# Side-chain swaps in an antibody Fv against a CHY-type domain-containing protein

The target is a CHY-type domain-containing protein from Actinomycetes, and the sequence used here may represent one domain of it.

Target sequence: MADPLIGGVGCPHWSTSRDIVAIRFHCCGRTYPCLHCHDEAEGHRIVTWPRALFDTGDAVLCRACGHWMTVQAYLDSGSCCPGCAASFNPGCSRHAHLYFDVDGV

The binder is an antibody Fv of 233 residues.

Starting design: VH: EVQLVQSGAEVKKPGSSVKVSCKASGGTSTDYADSWVRQAPGQGLEWMGVIGTINGFINYAQKFQGRVTITADESTSTAYMELSSLRSEDTAVYYCARNLDYYSEESPGYWGQGTLVTVSS VL: NFMLTQPHSVSESPGKTVTISCTRSSGKVLYFPVQWYQQRPGSAPTTVIYENDLRLSGVPDRFSGSIDSSSNSASLTISGLKTEDEADYYCQSDASKTKTAVFGGGTKLTVL

In silico complex, binder last:
């Protein structure tokens, strides 16, 4: 049984207690717990969030509390939810370039 | 652990093409990517491009756009790199490499032994 | 586009510690994991460090990697230097828009 998006933890690819981030993917607008989940479900290549949209829109979901973050709020979070203080897996932000256009940041 | 075995050394004339093969063994994942890196004599490593099995993606370094073609045959676990319009400065050892995990597709992880391609008249 | 800058050469005595730097010219090193490769003369490169600080299986624990946000750099540190560590060392990292990779220029380590 798959975990619910809000209130669940992890996915088939990542299963630590800190795997509570989900990404709304810019290419399709659909939300997945990890990049691998997106690629298994979708038939297109990921398009990163453009720099111009870093301060707008709901890009990152804290699954612990349902708090949505912009890209910039997530990058500034220090791997900690600004809504509920739950800790995120820092590996997600370490790979930020896979989701967000951070080349110039 | 994946092992990569490349085809043998080649001597080519300017203006011709070369196709280097890279056969993988020992891997269990169907989700992998193979990159190609070259090294001219006495020089550093130069990334050329990557091919991945997820969504069939291919990316090339800008320097090689239009001259390099990277392909794969999943039924034989073999990747290929073809470089056309060869010049003397293309003399190099050509390496294939497989990524270590899904999140580092462009990054060499496990390396082949290298294939020397010499371009001379 | 970005560059990874390494010192051209470093040297140190057996038993000592050396650090090889790798500075990223644009984009924060925090968001682009760094790999390190060792290449002994006449041999193919081998992966030593991936994901900034993880050792590939079989790599001695005297090899370590780190990053420093303030200098926008990664470092490879080799403690307890052995003569077999004499090699060229390359860092490598990625770019998001092009989904391509870049190597540093390489550092020749001499163990004297």
């Amino acid at each position: 049984m798959a975990d619910p998006l809000i209130g669940g933890v992890g996915c088939p690819h990542w299963s630590t207690s800190r795997d509570i981030v989900a990404i709304r993917f810019h290419c399709c607008g659909r939300t997945y717990p990890c990049l691998h989940c997106h690629d298994e479900a979708e038939g297109h290549r990921i398009v990163t969030w453009p720099r111009a949209l870093f301060d707008t829109g709901d890009a990152v979901l804290c699954r612990a509390c349902g708090h949505w973050m912009t890209v910039q709020a997530y990058l500034d979070s220090g791997s900690c939810c600004p809504g509920c203080a739950a800790s995120f897996n820092p590996g997600c932000s370490r790979h930020a370039h896979l989701y967000f256009d951070v080349d110039g940041v | 652990e994946v092992q990569l075995v490349q085809s043998g050394a080649e001597v080519k004339k300017p203006g011709s093409s070369v196709k280097v093969s890279c056969k993988a063994s020992g891997g269990t994942s169907t989700d992998y990517a193979d990159s190609w890196v070259r090294q001219a004599p006495g020089q550093g490593l130069e990334w050329m491009g990557v091919i991945g099995t997820i969504n069939g993606f291919i990316n090339y370094a800008q320097k090689f756009q239009g001259r390099v073609t990277i392909t794969a045959d999943e039924s034989t676990s073999t990747a290929y790199m073809e470089l056309s319009s060869l010049r003397s400065e293309d003399t190099a050892v050509y390496y294939c490499a497989r990524n270590l995990d899904y999140y580092s597709e462009e990054s060499p992880g496990y390396w082949g032994q290298g294939t020397l391609v010499t371009v001379s008249s | 586009n970005f560059m990874l800058t390494q010192p051209h050469s470093v040297s140190e005595s057996p038993g000592k510690t050396v650090t090889i730097s790798c500075t990223r010219s644009s984009g924060k090193v925090l968001y682009f994991p760094v790999q390190w490769y060792q290449q002994r003369p006449g041999s193919a490169p081998t992966t030593v460090i991936y994901e900034n600080d993880l050792r590939l299986s079989g790599v001695p624990d005297r090899f370590s990697g780190s990053i420093d946000s303030s200098s926008n750099s990664a470092s490879l540190t080799i403690s307890g230097l052995k003569t077999e560590d004499e090699a060229d060392y390359y860092c490598q990292s990625d770019a998001s828009k092009t989904k391509t990779a870049v190597f540093g220029g390489g550092t020749k380590l001499t163990v004297l």

The site spans two regions of the target. One includes the helical residues L35, H36, D39 and E40, the following loop with H44 and R45, and nearby W14. The other includes helical R94 to L98 and the tail from D101 to V105. In the starting design, VH mainly faces the first and VL the second.

Binder residues are prefixed VH or VL, unprefixed residues belong to the target, and numbering is sequential along each chain. Each variant is compared with its parent, the best design up to that point. All structures and binding outcomes here come from computational prediction, and none is measured.

## VH Y102W

What VH Y102W produces is far weaker predicted binding. In the parent, this CDR-H3 tyrosine lies against L35, H36 and D39 and hydrogen-bonds to D39. Tryptophan is larger and lacks the hydroxyl, so it may fit this helix poorly, although the variant cannot be placed reliably.

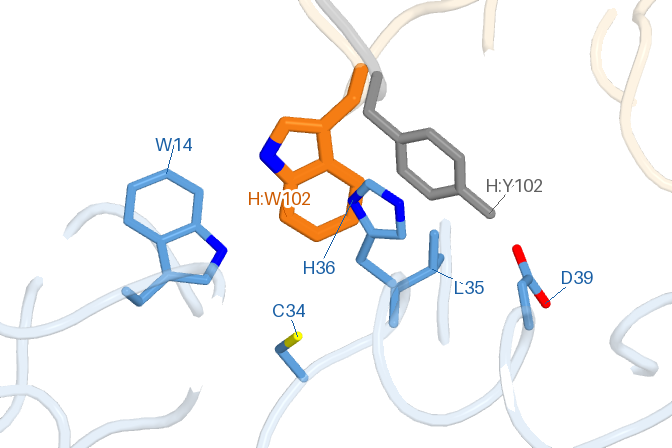
VH Y102W is laid onto the parent's pose, with the old side chain gray, the new one orange, and target residues including L35, H36 and D39 blue. In every panel, a dashed line is a polar contact in that particular model; the text goes by what most predictions agree on, which may be fewer bonds.

## VH D31T, Y102Q and Y103W

As a result of VH D31T, Y102Q and Y103W, much predicted affinity is lost. The swaps replace the aspartate bonded to H36, the tyrosine bonded to D39, and a second tyrosine nestled among W14, L35, H95 and L98. No dependable pose emerges, and the loss cannot be assigned to one swap.

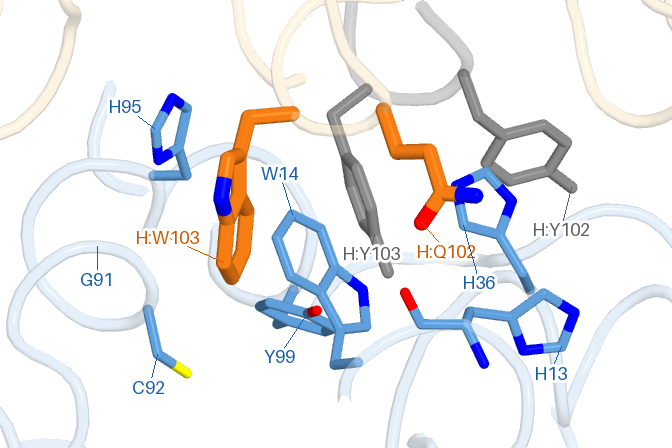
VH Y103W and VH Y102Q appear with target residues including W14, H36 and H95.

## VL K28E and S96N

The variant with VL K28E and S96N is predicted to bind far less tightly than the parent. VL K28 originally pairs its backbone with V105, while VL S96 touches H97 and hydrogen-bonds to D103. The new arrangement is uncertain, but glutamate may be repelled by the acidic tail, and asparagine may crowd a space suited to serine.

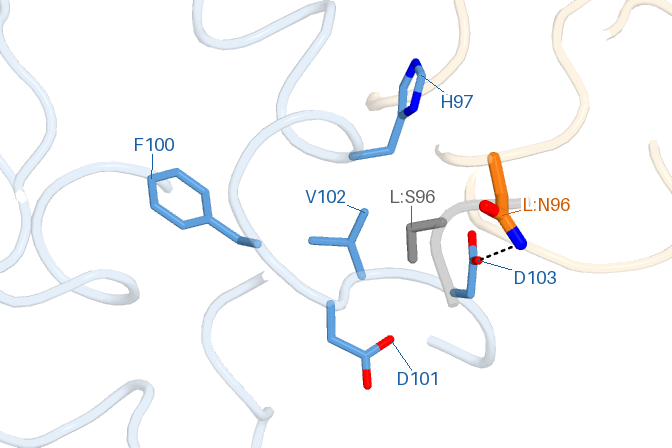
VL S96N is shown with target H97 and F100 to D103.

## VL N52S

The binder with VL N52S is expected to bind about as avidly as the parent. Asparagine and serine both only graze R94, suggesting that little depends on the difference. Elsewhere, VL F32 loses contact with D103 and VL P33 with R94, while VH D31 is no longer close to the like charge of E40. The parent is retained.

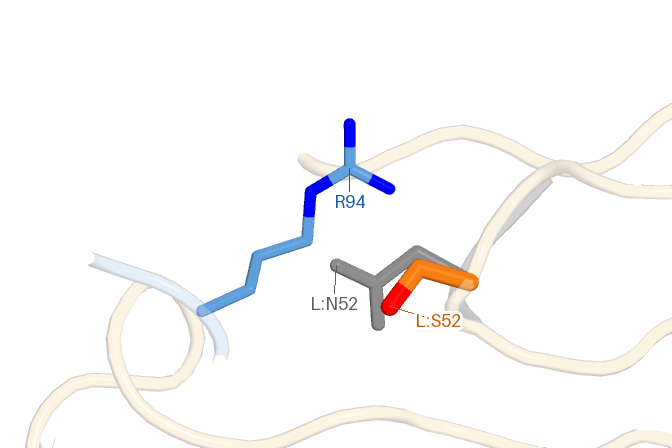
VL N52S is shown with target R94.

## VL Y31H, S96Y and K97R

What VL Y31H, S96Y and K97R produce is far weaker modelled binding. In the parent, VL Y31 covers the nonpolar L75, A96 and V102, VL S96 bonds to D103, and VL K97 forms a salt bridge with D101. Arginine preserves the charge, so reduced nonpolar cover or crowding near D103 seems a likelier cause, though no reliable pose confirms either.

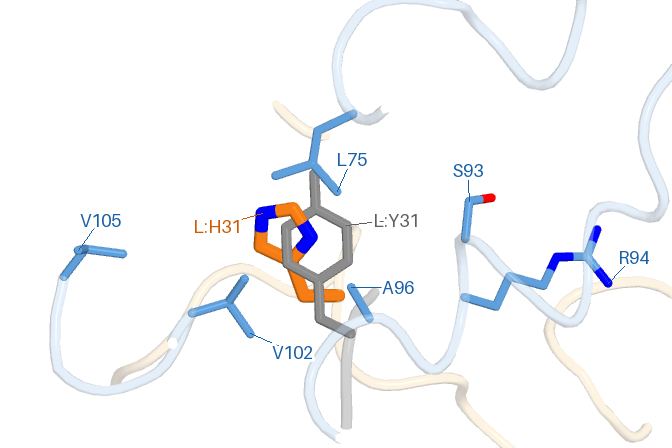
VL Y31H appears with target residues including L75, A96 and V102.

## VH Y102H with VL Y31K and P33Q

With VH Y102H, VL Y31K and VL P33Q, computed affinity falls sharply. Both tyrosines provide broad packing surfaces in the parent, and the proline rests against R94, H95 and H97. More polar replacements plausibly weaken the packing of both chains, but their placement is unresolved.

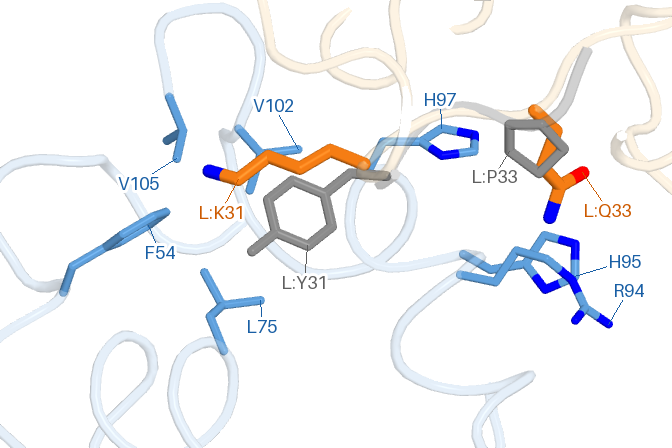
VL Y31K and VL P33Q are laid onto the parent's pose, with target residues including L75, R94 and H97.

## VL N52Q

Taken alone, VL N52Q is predicted to make the Fv bind less tightly than the parent. The original asparagine scarcely reaches R94, and the variant has no trustworthy pose. The contacts do not explain why glutamine is harmful where serine is tolerated.

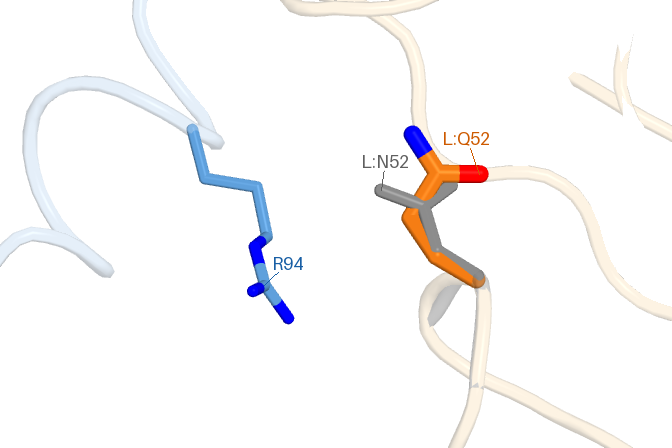
VL N52Q is shown with target R94.

## VH N55G and F57P with VL G27Y

The binder with VH N55G, VH F57P and VL G27Y is expected to bind far less avidly than the parent. The original residues respectively bond to the H44 backbone, lie against R45, and pair with the D103 backbone. Each swap adds or removes glycine or proline, so altered loop shapes could explain why no clear binding mode remains.

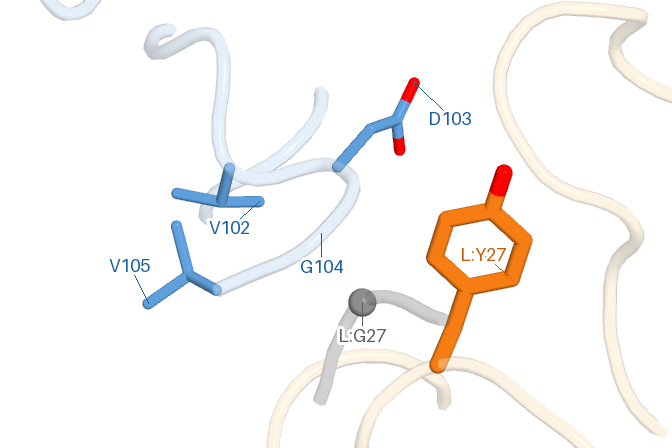
VL G27Y is shown with target V102 to V105.

## VL N52S, D94Y and K97R

What VL N52S, D94Y and K97R produce is tighter predicted binding. Their own contacts hardly change: VL S52 grazes R94, VL Y94 grazes H97, and VL R97 keeps the salt bridge to D101 and the backbone bond to D103.

Nearby, however, VL D53 gains a salt bridge with R94, the VL E51 backbone bonds to R94, and VL S96 bonds to the V102 backbone. These gains apparently outweigh the loss of VH Y102's contacts with D39 and VH Y103's hydrogen bond to W14. Since VL N52S is neutral alone, the CDR-L3 swaps probably contribute, but neither is isolated. All three are carried forward.

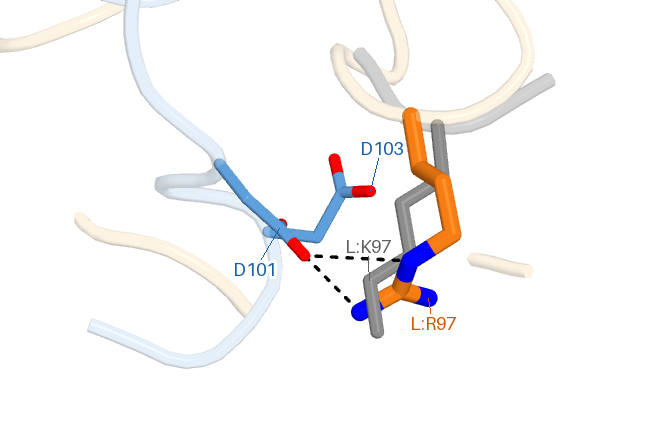
VL K97R is shown with target D101 and D103.

## VH I58T

As a result of VH I58T, a large amount of predicted affinity is gained. Isoleucine only brushes R45, whereas threonine hydrogen-bonds to it through the binder's backbone. Packing also appears between VH D31 and H36, VH F57 and H44, and VH Y103 and W14. The smaller side chain may let CDR-H2 settle closer to the target loop. This variant becomes the parent.

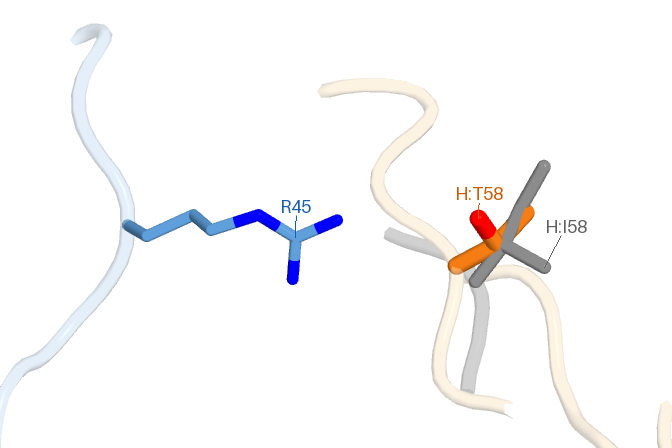
VH I58T is shown with target R45.

## VL A95G

On its own, VL A95G gives a variant predicted to bind far less tightly than the parent. Alanine makes only marginal contact with D103, as glycine does with H97 and D103, but VL Y31 loses its backbone pairing with H97. The effect may be indirect, with a more flexible CDR-L3 giving less support to CDR-L1.

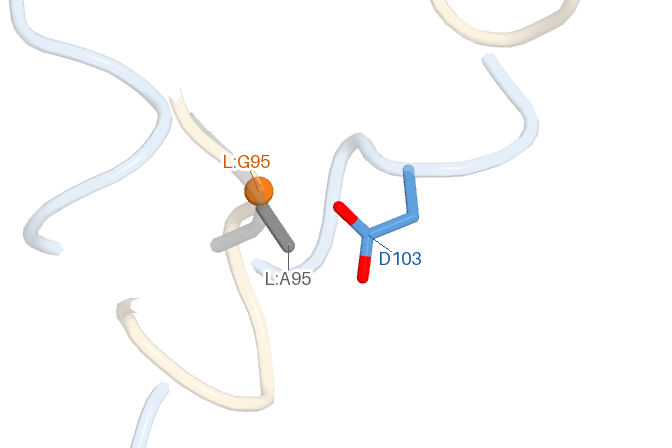
VL A95G is shown with target D103.

## VH T58Q

The binder with VH T58Q is expected to bind less avidly than the parent. The backbone bond to R45 disappears, and glutamine finds no lasting contact. Polarity alone therefore seems insufficient, and threonine's compact shape may be what positions the backbone.

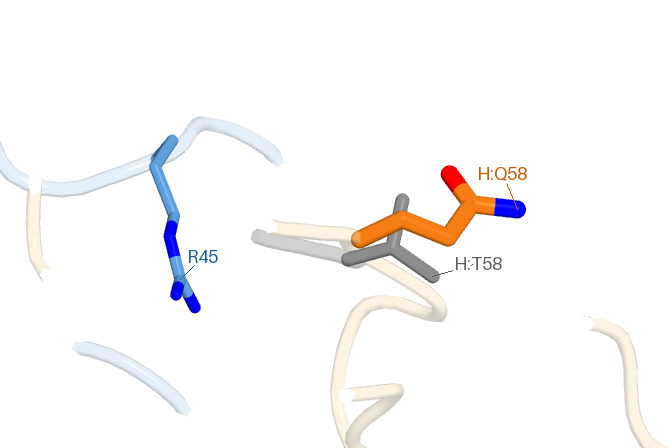
VH T58Q is shown with target R45.

## VH D31K and F57D

What VH D31K and F57D produce is far weaker computed binding. Both new residues form salt bridges, lysine with E40 and aspartate with R45. In exchange, the first position gives up its hold on H36 and the second its packing against G43 and H44. Bonds from VL Y31 and VL K99 to the target backbone also disappear. Exposed charge pairs, which compete with water, may be poor compensation for that close fit.

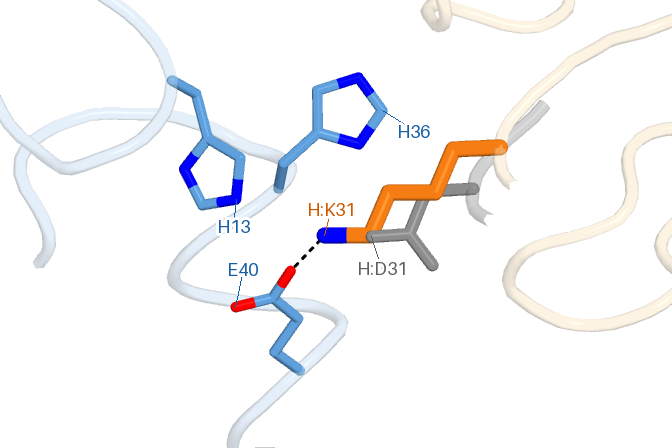
VH D31K is shown with target H13, H36 and E40.

## VL F32L, S52D and D53S

As a result of VL F32L, S52D and D53S, predicted affinity is lost. Leucine keeps the contact with V102 but not H97. VL S53 cannot maintain the salt bridge to R94, and VL D52 hardly reaches that arginine, so the relocated charge seems no substitute. VL Y31 also loses its bonding to H97, and new CDR-H3 contacts with W14, D39 and H97 apparently fail to compensate.

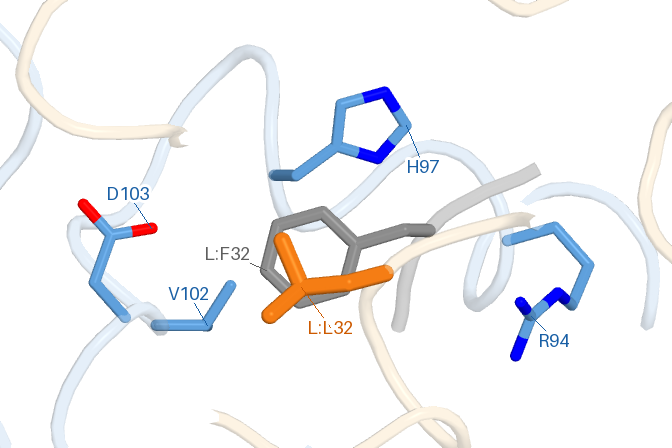
VL F32L is shown with target R94, H97, V102 and D103.

## VH T58W and E105L with VL F32E

Taken together, VH T58W, VH E105L and VL F32E are predicted to leave the Fv binding far less tightly than the parent. The original residues respectively bond to R45, touch L35, and cover H97 and V102. Bulk near R45 or charge beside V102 could be responsible, but the pose is too uncertain to tell.

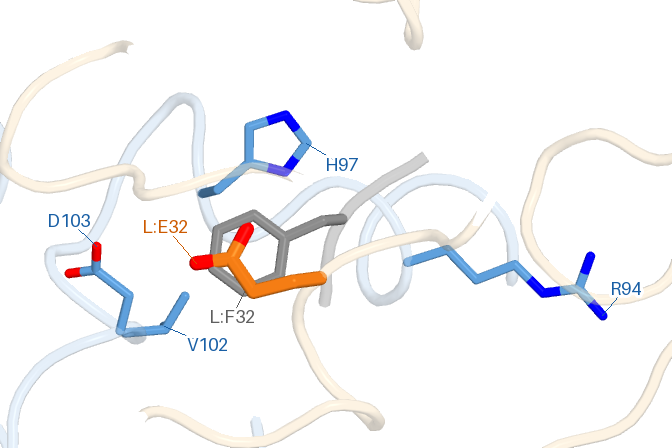
VL F32E is shown with target R94, H97, V102 and D103.

## VH N55G and E105Y

The binder with VH N55G and E105Y is expected to bind less avidly than the parent. The asparagine skims D39 and the glutamate leans on L35, while neither replacement holds a steady contact. VH F57 loses H44, and VL S96 and VL K99 lose bonds to the backbones of D103 and L98. These losses seem to outweigh new contacts with D39 and I46.

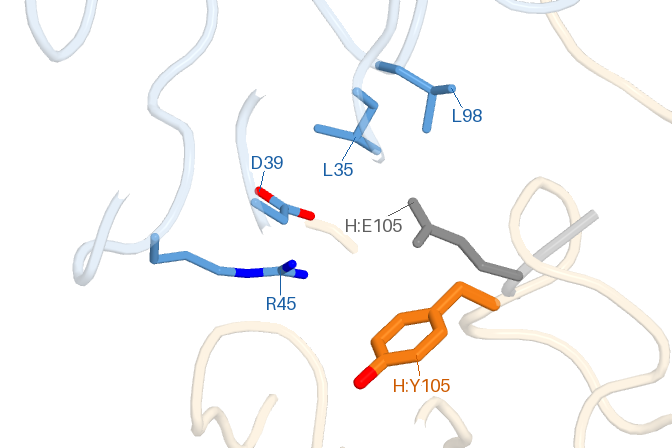
VH E105Y is shown with target L35, D39, R45 and L98.

## VH I54L with VL P33V

What VH I54L and VL P33V produce is tighter predicted binding. Leucine shifts the packing from H36 and D39 to D39 and E40, and VH Y102 again rests against D39. Valine trades proline's contact with H97 for packing and a backbone-to-backbone hydrogen bond with R94. Unlike proline, valine has an amide hydrogen to donate, which may enable that bond. Neither swap is tested alone, and both are carried forward.

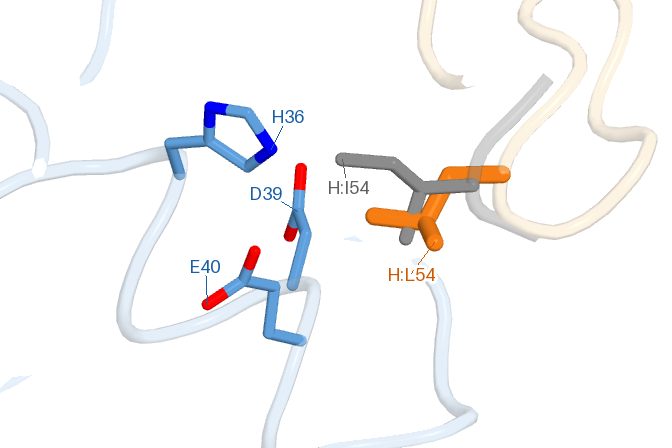
VH I54L is shown with target H36, D39 and E40.

## VH Y103H and E106Q with VL V33W

With VH Y103H, VH E106Q and VL V33W, much computed affinity is lost. Histidine keeps L35 and bonds to D39 but abandons W14, and glutamine loses faint contacts with H97 and L98. Tryptophan spreads over R94, H95, H97 and L98, yet the backbone bond to R94 disappears and VL E51 loses H95. The large ring may displace more useful interactions, though its share of the loss is unknown.

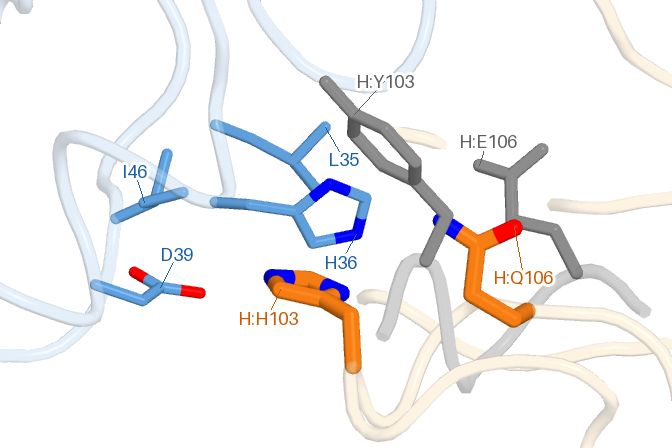
VH Y103H and VH E106Q are shown with the parent laid onto the new pose, beside target L35, H36, D39 and I46.

## The final design and the target's preferences

The best design is the variant that adds VH I54L and VL P33V to VH I58T and VL N52S, D94Y and K97R. It is predicted to bind far more tightly than the start, with a confidently modelled interface.

Final design: VH: EVQLVQSGAEVKKPGSSVKVSCKASGGTSTDYADSWVRQAPGQGLEWMGVIGTLNGFTNYAQKFQGRVTITADESTSTAYMELSSLRSEDTAVYYCARNLDYYSEESPGYWGQGTLVTVSS VL: NFMLTQPHSVSESPGKTVTISCTRSSGKVLYFVVQWYQQRPGSAPTTVIYESDLRLSGVPDRFSGSIDSSSNSASLTISGLKTEDEADYYCQSYASRTKTAVFGGGTKLTVL

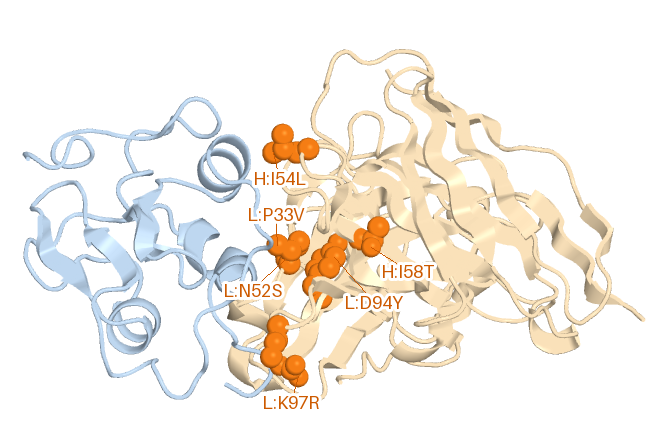
The final complex shows the target in pale blue, the binder in pale orange, and side chains that differ from the start as orange spheres.

On VH, the predictions favor tyrosines at 102 and 103 against W14 and the helix from L35 to D39, and a compact threonine at 58, whose backbone bonds to R45. Evidence from combined swaps also supports aspartate at VH 31 beside H36, leucine at VH 54 against D39 and E40, and an aromatic ring at VH 57 over G43 to R45.

On VL, where most evidence comes from combined swaps, the favored design places aromatic residues at 31, 32 and 94 around H97 and the nonpolar patch at V102. Valine at VL 33 pairs with the R94 backbone, and acidic residues at VL 51 and 53 engage H95 and R94. Along the acidic tail, the predictions favor alanine at VL 95, a small hydrogen-bonding serine at VL 96, and a positive charge at VL 97.

They disfavor tryptophan at VH 102, glutamine at VH 58 or VL 52, glycine at VL 95, and combinations that exchange aromatic packing for charge or put bulky rings where small residues make backbone bonds.